# Mutating a nanobody against a QdtA cupin protein

The target was a sugar 3,4-ketoisomerase QdtA cupin domain-containing protein from Nitrosomonadales.

Target sequence: MDKQLIQRVKLLDLVCNEDDRGSLVVIEEQDNLPFIPKRIFFINVHSSSSVRAGHSSSSEELIVAVNGAVTIDLDNGEQQISLRLEEKNKALWLRPGVWLKLTEFTPGTILLVAASILFSETQYFKKPQRLSVD

Starting nanobody, numbered sequentially along the chain: QVQLQESGGGLVQPGGSLRLSCAASGLRVRFAWASWYRQAPGKERELVATTQPAASDTQYADSVKGRFTISRDNAKNTVSLQMNSLKPEDTAVYYCNLALIFDDPDIEYWGQGTQVTVSS

The two are predicted to dock like this:
């Protein structure tokens, strides 16, 4: 079930079909793709000691652990939480200005990230920003 | 391996200008916060200027505002600092600093430094 974790941060359920051959996970417009992506990228992490991000941005982002697991520290400027993202049928939706840091990867983790604006148009900040309404 | 090489320092009279350049290899400046720091003898290293890929958020130390301009050239993979109206108090070793936006936030890359001396 979709769950608001803190203001401007939601954990969304993705459609997932799984059987003995593997799984199909769907990210599709409407309820489980909350914005139109302008950019999609993935992060392939070999070592569990990796740390990534430590920033906020002017973009919305959708983050999925398509393989492996990661701990995501989140700060919306008022509240701070940590989330273990480890299910391929869950997507973390961040609205603009939410700070995140990625830690505690399992080896071989792959994160898929969709963003609402182009990299060349994205501002990055070292601290949380209030860039959108709740 | 990431390497940063500064150039363009030297001796200049008060009121003069210099342009510092930082050439990066093993890292794309396009994906980095880029900064210049300086360290005068007997003082701690201080931030002079910083910018990011979408250059709408460029920041300067108060002591250099209006005189210094940070810029980047993604095609040449360089970061520059144009320093105008130089004063004796700008005398320092200047360091290029890069940090990748998508990597470990505790990892920063530093150049060797280039000496700027402003003397009458």
């Amino acid at each position: 079930m979709d769950k608001q974790l803190i203001q401007r941060v939601k954990l969304l359920d993705l459609v997932c079909n799984e059987d003995d051959r593997g799984s199909l996970v769907v990210i599709e417009e409407q309820d489980n793709l909350p914005f139109i992506p302008k950019r999609i990228f993935f992060i392939n992490v070999h070592s569990s000691s990796s740390v990534r991000a430590g920033h906020s941005s002017s973009s919305e982002e959708l983050i999925v652990a398509v393989n492996g697991a990661v701990t995501i520290d989140l700060d919306n400027g008022e509240q701070q939480i940590s989330l273990r993202l480890e299910e391929k049928n869950k997507a973390l939706w961040l609205r603009p200005g939410v700070w995140l840091k990625l830690t505690e990867f399992t080896p071989g983790t792959i994160l898929l990230v969709a963003a609402s604006i182009l990299f060349s148009e994205t501002q990055y900040f070292k601290k949380p920003q209030r860039l959108s309404v709740d | 391996q990431v390497q940063l090489q500064e150039s363009g320092g030297g001796l200049v009279q008060p009121g003069g200008s210099l342009r510092l350049s930082c050439a990066a290899s093993g890292l794309r400046v396009r994906f980095a916060w880029a900064s210049w720091y300086r360290q005068a003898p007997g003082k701690e290293r201080e931030l002079v200027a910083t910018t990011q890929p979408a250059a709408s958020d460029t920041q300067y130390a108060d002591s250099v505002k209006g005189r210094f301009t940070i810029s980047r050239d993604n095609a040449k993979n360089t970061v520059s600092l144009q320093m105008n109206s130089l004063k004796p108090e700008d005398t320092a070793v200047y360091y290029c600093n890069l940090a990748l936006i998508f990597d470990d936030p505790d990892i920063e890359y530093w150049g060797q430094g280039t000496q700027v001396t402003v003397s009458s």

Nothing was measured in a lab: all structures and effects on binding are computed predictions.

## Round 1: R30Y

Arg30, in the binder's CDR1, only grazed the target's Phe119. Swapping it for tyrosine was likely an improvement, and R30Y was carried forward as the parent, the design on which new mutations were made.

Tyr30 packed against Phe119, suggesting that an aromatic ring suited this hydrophobic spot better than a flexible, charged chain.

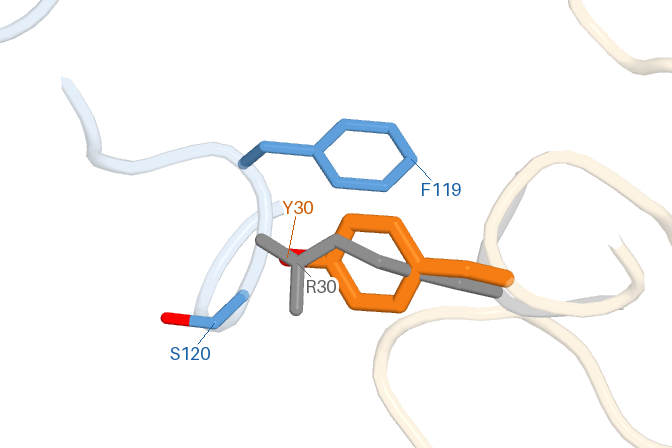
R30Y beside target Phe119 and Ser120, with the old side chain gray, the new one orange and target residues blue. Dashes in these pictures mark polar contacts in a single prediction; only those that persist from model to model count as bonds in the text.

## Round 2: P53T and F102W

Pro53 in CDR2 rested on target Phe119, while Phe102 in CDR3 touched target His55, Phe119 and Tyr124. The double mutant's predicted affinity came out ahead of the parent's, and both mutations were kept.

Thr53 added contact with target Ser120. Trp102 reached a largely hydrophobic pocket that included target Phe41, Ile43, Leu100, Leu102 and Val113. It also hydrogen-bonded to target Tyr124 and, through its backbone, Arg52. Filling that pocket plausibly helped, though this round alone could not divide the credit.

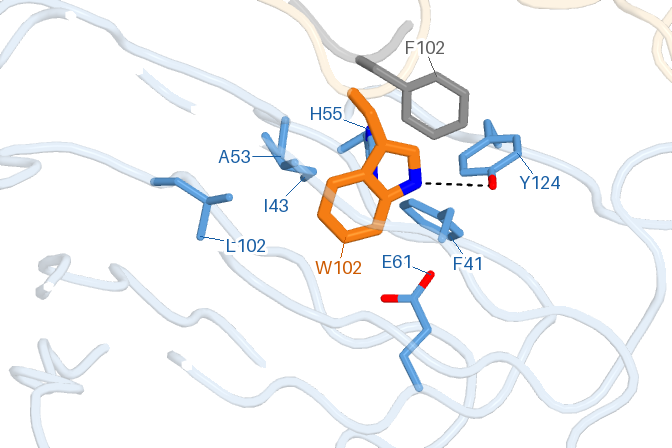
F102W among target Phe41, Ile43, His55, Glu61, Leu102 and Tyr124.

## Round 3: F31V and S56I

In this parent, Phe31 in CDR1 leaned on target Phe119, and Ser56 in CDR2 hydrogen-bonded to target Gln123. The two mutations were predicted to make the binder less potent and were dropped.

Val31 still reached Phe119, but Ile56 hardly met Gln123. Losing the aromatic ring, the hydrogen bond or both could have been responsible.

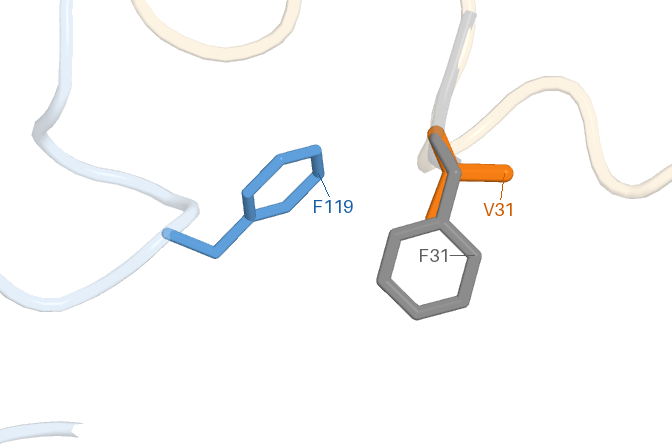
F31V next to target Phe119.

## Round 4: P105E

Pro105 in CDR3 lay along the target loop from Val51 to Gly54. P105E was likely a setback, so proline stayed.

Glu105 formed a salt bridge with target Lys101 but kept only Gly54 of its loop contacts. The charge pair apparently could not make up for proline's fit and rigidity.

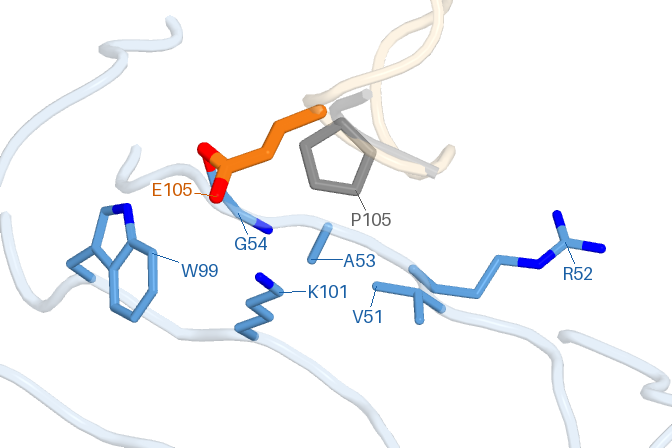
P105E with target Val51 to Gly54, Trp99 and Lys101.

## Round 5: Y30R

The binder's Tyr30, which sat against target Phe119, was changed back to arginine. In modelled affinity, the variant came out behind the parent, and tyrosine was retained.

Arg30 again made only glancing contact, supporting the idea that Phe119 favored a ring here.

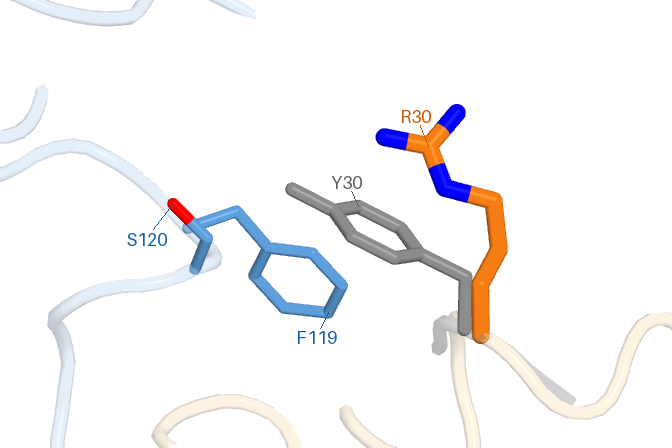
Y30R near target Phe119 and Ser120.

## Round 6: Q52L and W102R

Gln52 in CDR2 touched target Tyr124 and hydrogen-bonded to its backbone, while the binder's Trp102 occupied the pocket. Together, the mutations were expected to render the binder far less potent, and neither was kept.

Leu52 preserved the packing but lost the bond. Arg102 formed a salt bridge with target Glu61, yet gave up much of the pocket and approached the target's similarly charged Arg39. Repulsion, poorer packing and the missing bond may all have contributed.

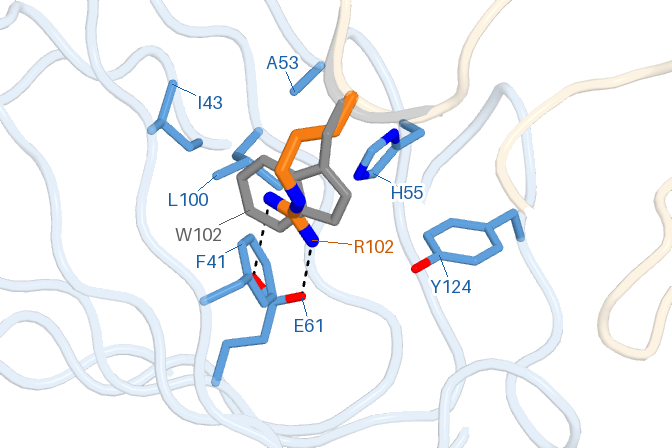
W102R among target Phe41, Ile43, His55, Glu61, Leu100 and Tyr124.

## Round 7: W102F

The binder's pocket-filling Trp102 was returned to phenylalanine, with Thr53 left in place. This was likely a step backward, and tryptophan stayed.

Phe102 touched target Phe119 and Tyr124 but lacked tryptophan's pocket contacts and hydrogen bonds. This isolated Trp102 as a contributor in round 2, probably through its larger ring and hydrogen-bonding NH.

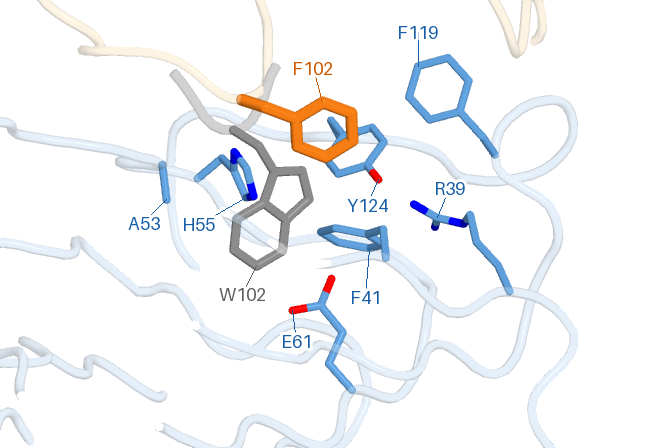
W102F with target Phe41, His55, Glu61, Phe119 and Tyr124.

## Round 8: I101M and D104Y

In CDR3, Ile101 contacted target Phe119 and Tyr124, and Asp104 met target Val51 through packing and a backbone-to-backbone hydrogen bond. The variant's computed affinity fell far behind the parent's, and it was discarded.

Met101 kept both aromatic contacts. Tyr104 touched more of the target but lost the Val51 bond, while backbone bonds from binder Trp102 and Asp103 to target Arg52 and Ala53 also vanished. The bulky ring may have pried the loops apart, although methionine could have shared the blame.

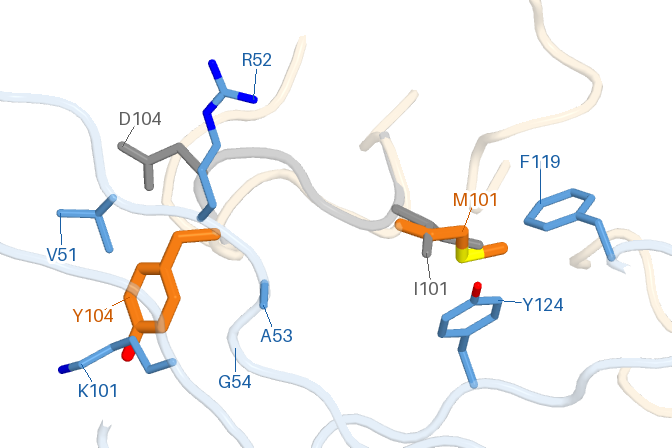
D104Y and I101M with target Val51 to Gly54, Lys101, Phe119 and Tyr124.

## Round 9: Y30E and D104L

The binder's Tyr30 and Asp104 engaged target Phe119 and Val51, respectively. Replacing both was predicted to leave the binder much less potent, so the parent stood.

The variant could not be placed reliably on the target, leaving no contacts to explain the result.

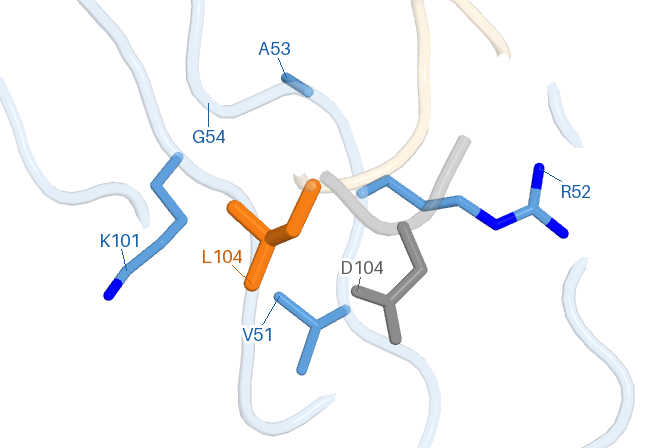
D104L with target Val51 to Gly54 and Lys101.

## Round 10: Y30D

Aspartate replaced the binder's Tyr30, the partner of target Phe119. Y30D was likely a major setback and was not kept.

Asp30 scarcely reached Phe119. A short, charged side chain presumably offered little to an aromatic surface.

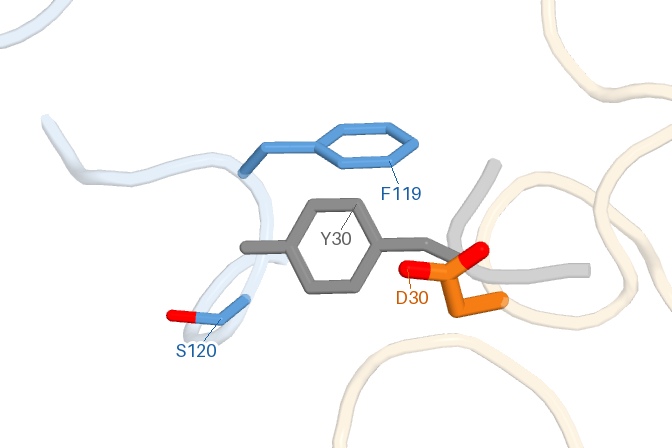
Y30D beside target Phe119 and Ser120.

## Round 11: Q52G

The binder's Gln52 lay against target Tyr124 and bonded to its backbone. With glycine there, predicted affinity trailed the parent's, so glutamine remained.

Gly52 made no lasting contact. Binder Thr53 gained hydrogen bonds to the target backbone at Phe119 and Thr122, but these apparently did not compensate.

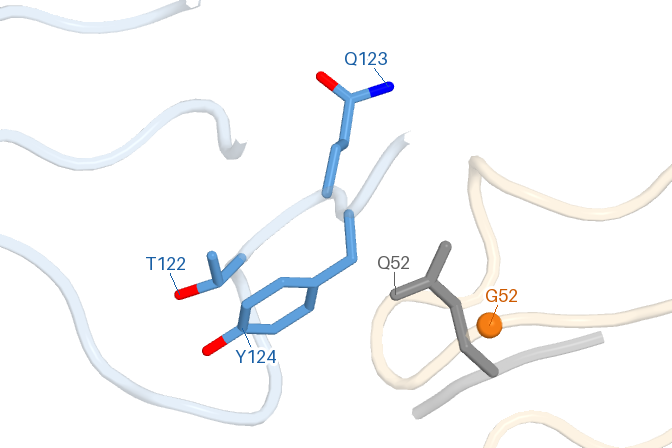
Q52G near target Thr122, Gln123 and Tyr124.

## Round 12: D57N and A99E

Asp57 in CDR2 only brushed target Gln123 and Tyr124, and Ala99 in CDR3 had no consistent target partner. The mutations were predicted to render the binder more potent, and both joined the parent.

Asn57 hydrogen-bonded to the backbone of Tyr124, and Glu99 formed a salt bridge with target Lys126. Each gave an underused position a polar partner, so either or both could explain the gain.

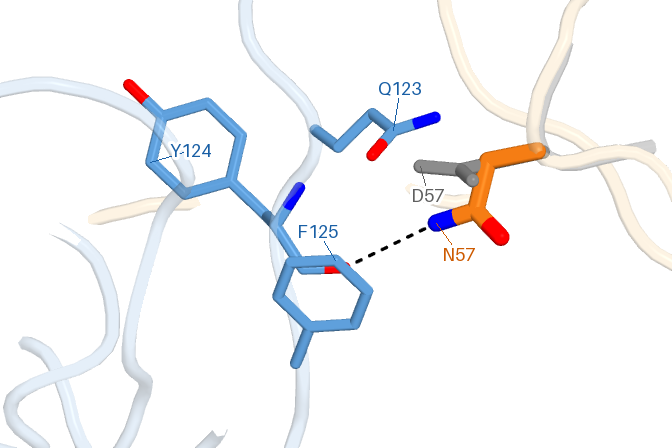
D57N beside target Gln123, Tyr124 and Phe125.

## Round 13: S56K and D104S

Binder Ser56 hydrogen-bonded to target Gln123, while binder Asp104 held target Val51. Mutating the pair was likely a setback, and the parent was unchanged.

Lys56 touched Gln123 without bonding to it. Ser104 kept the backbone bond to Val51 but lost the packing. Either loss might have mattered.

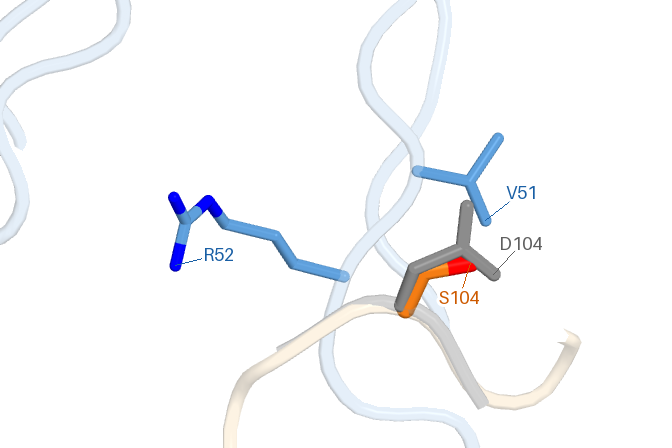
D104S next to target Val51 and Arg52.

## Round 14: I101V

In this parent, Ile101 rested against target Tyr124. The valine variant came out behind in modelled affinity and was set aside.

Val101, one carbon smaller, still touched Tyr124, so the contacts did not explain the decline.

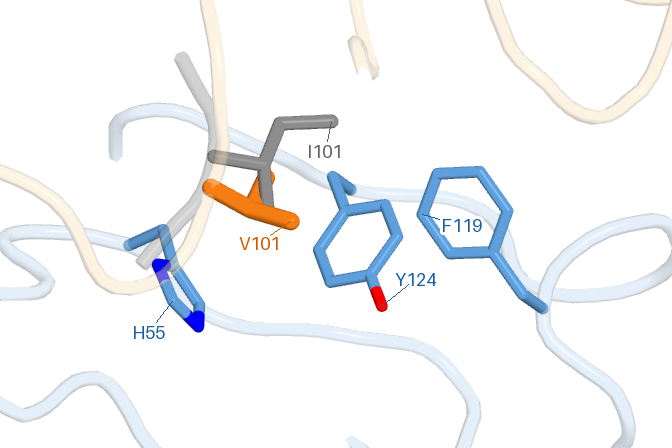
I101V with target His55, Phe119 and Tyr124.

## Round 15: T53K

The binder's Thr53 sat against target Phe119 and Ser120. T53K was expected to make the binder far less potent, and threonine stayed.

Lys53 kept both contacts and added a hydrogen bond to the backbone of target Thr122. Nothing there accounted for the drop, though confining a long, charged side chain may have been costly.

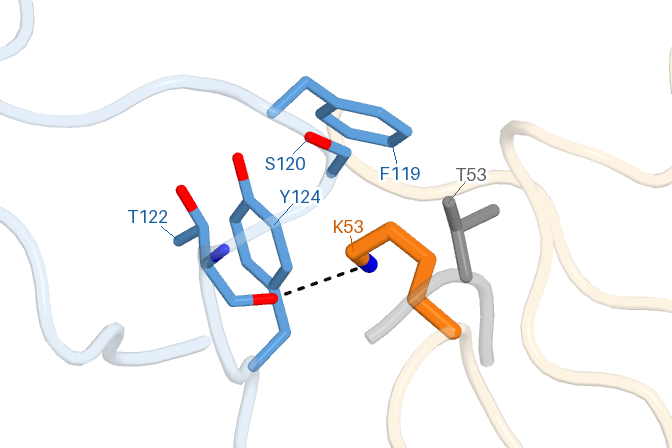
T53K among target Phe119, Ser120, Thr122 and Tyr124.

## Round 16: W33Q

Trp33 in CDR1 lay against target Tyr124 and Lys126. W33Q was likely a wash, and the parent was retained.

Gln33 made no persistent target contact, suggesting that tryptophan's packing had contributed little.

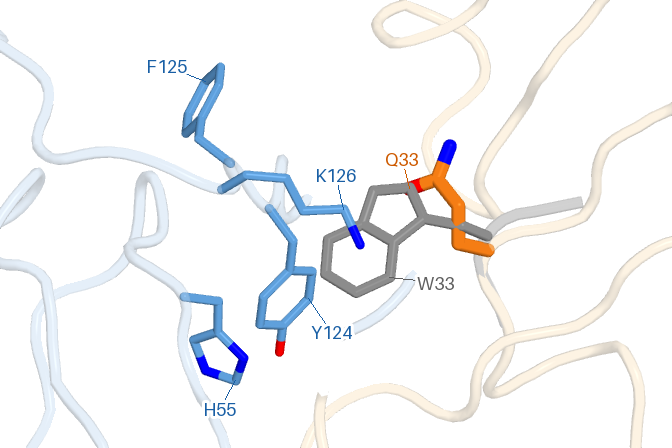
W33Q with target His55, Tyr124, Phe125 and Lys126.

## The final design

The best design came from round 12 and carried R30Y, P53T, D57N, A99E and F102W. It was predicted to bind far better than the starting nanobody, with a confidently modelled interface.

Final sequence: QVQLQESGGGLVQPGGSLRLSCAASGLRVYFAWASWYRQAPGKERELVATTQTAASNTQYADSVKGRFTISRDNAKNTVSLQMNSLKPEDTAVYYCNLELIWDDPDIEYWGQGTQVTVSS

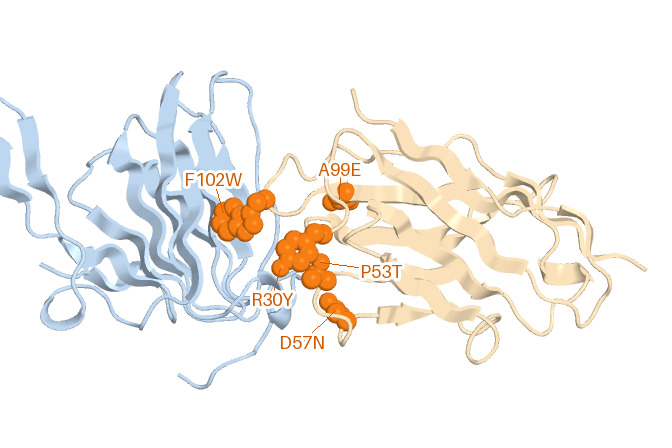
The final complex, with the target pale blue, the binder pale orange and the side chains changed from the start as orange spheres.

## What this target wants from a binder

The predictions favored aromatic side chains at two binder positions: tryptophan at 102 to fill the hydrophobic pocket, and tyrosine at 30 against target Phe119. Phenylalanine fell short at 102, as did either charge at 30. The binder's Trp33, by contrast, appeared replaceable.

They also favored keeping CDR3 close along target Val51 to Gly54, with backbone hydrogen bonds from binder residues 102 to 104 and proline at 105. Every replacement of binder Asp104 fared worse, though always alongside another mutation.

Around target Gln123 to Lys126, the preferred binder combined Ile101 packing with polar contacts from Gln52, Ser56, Asn57 and Glu99. Of these, only positions 52 and 101 were tested alone.

The changes to avoid were shrinking those two side chains, putting lysine at 53, and trading close packing for a salt bridge. The charge pair that survived came from a position with no steady contact to lose.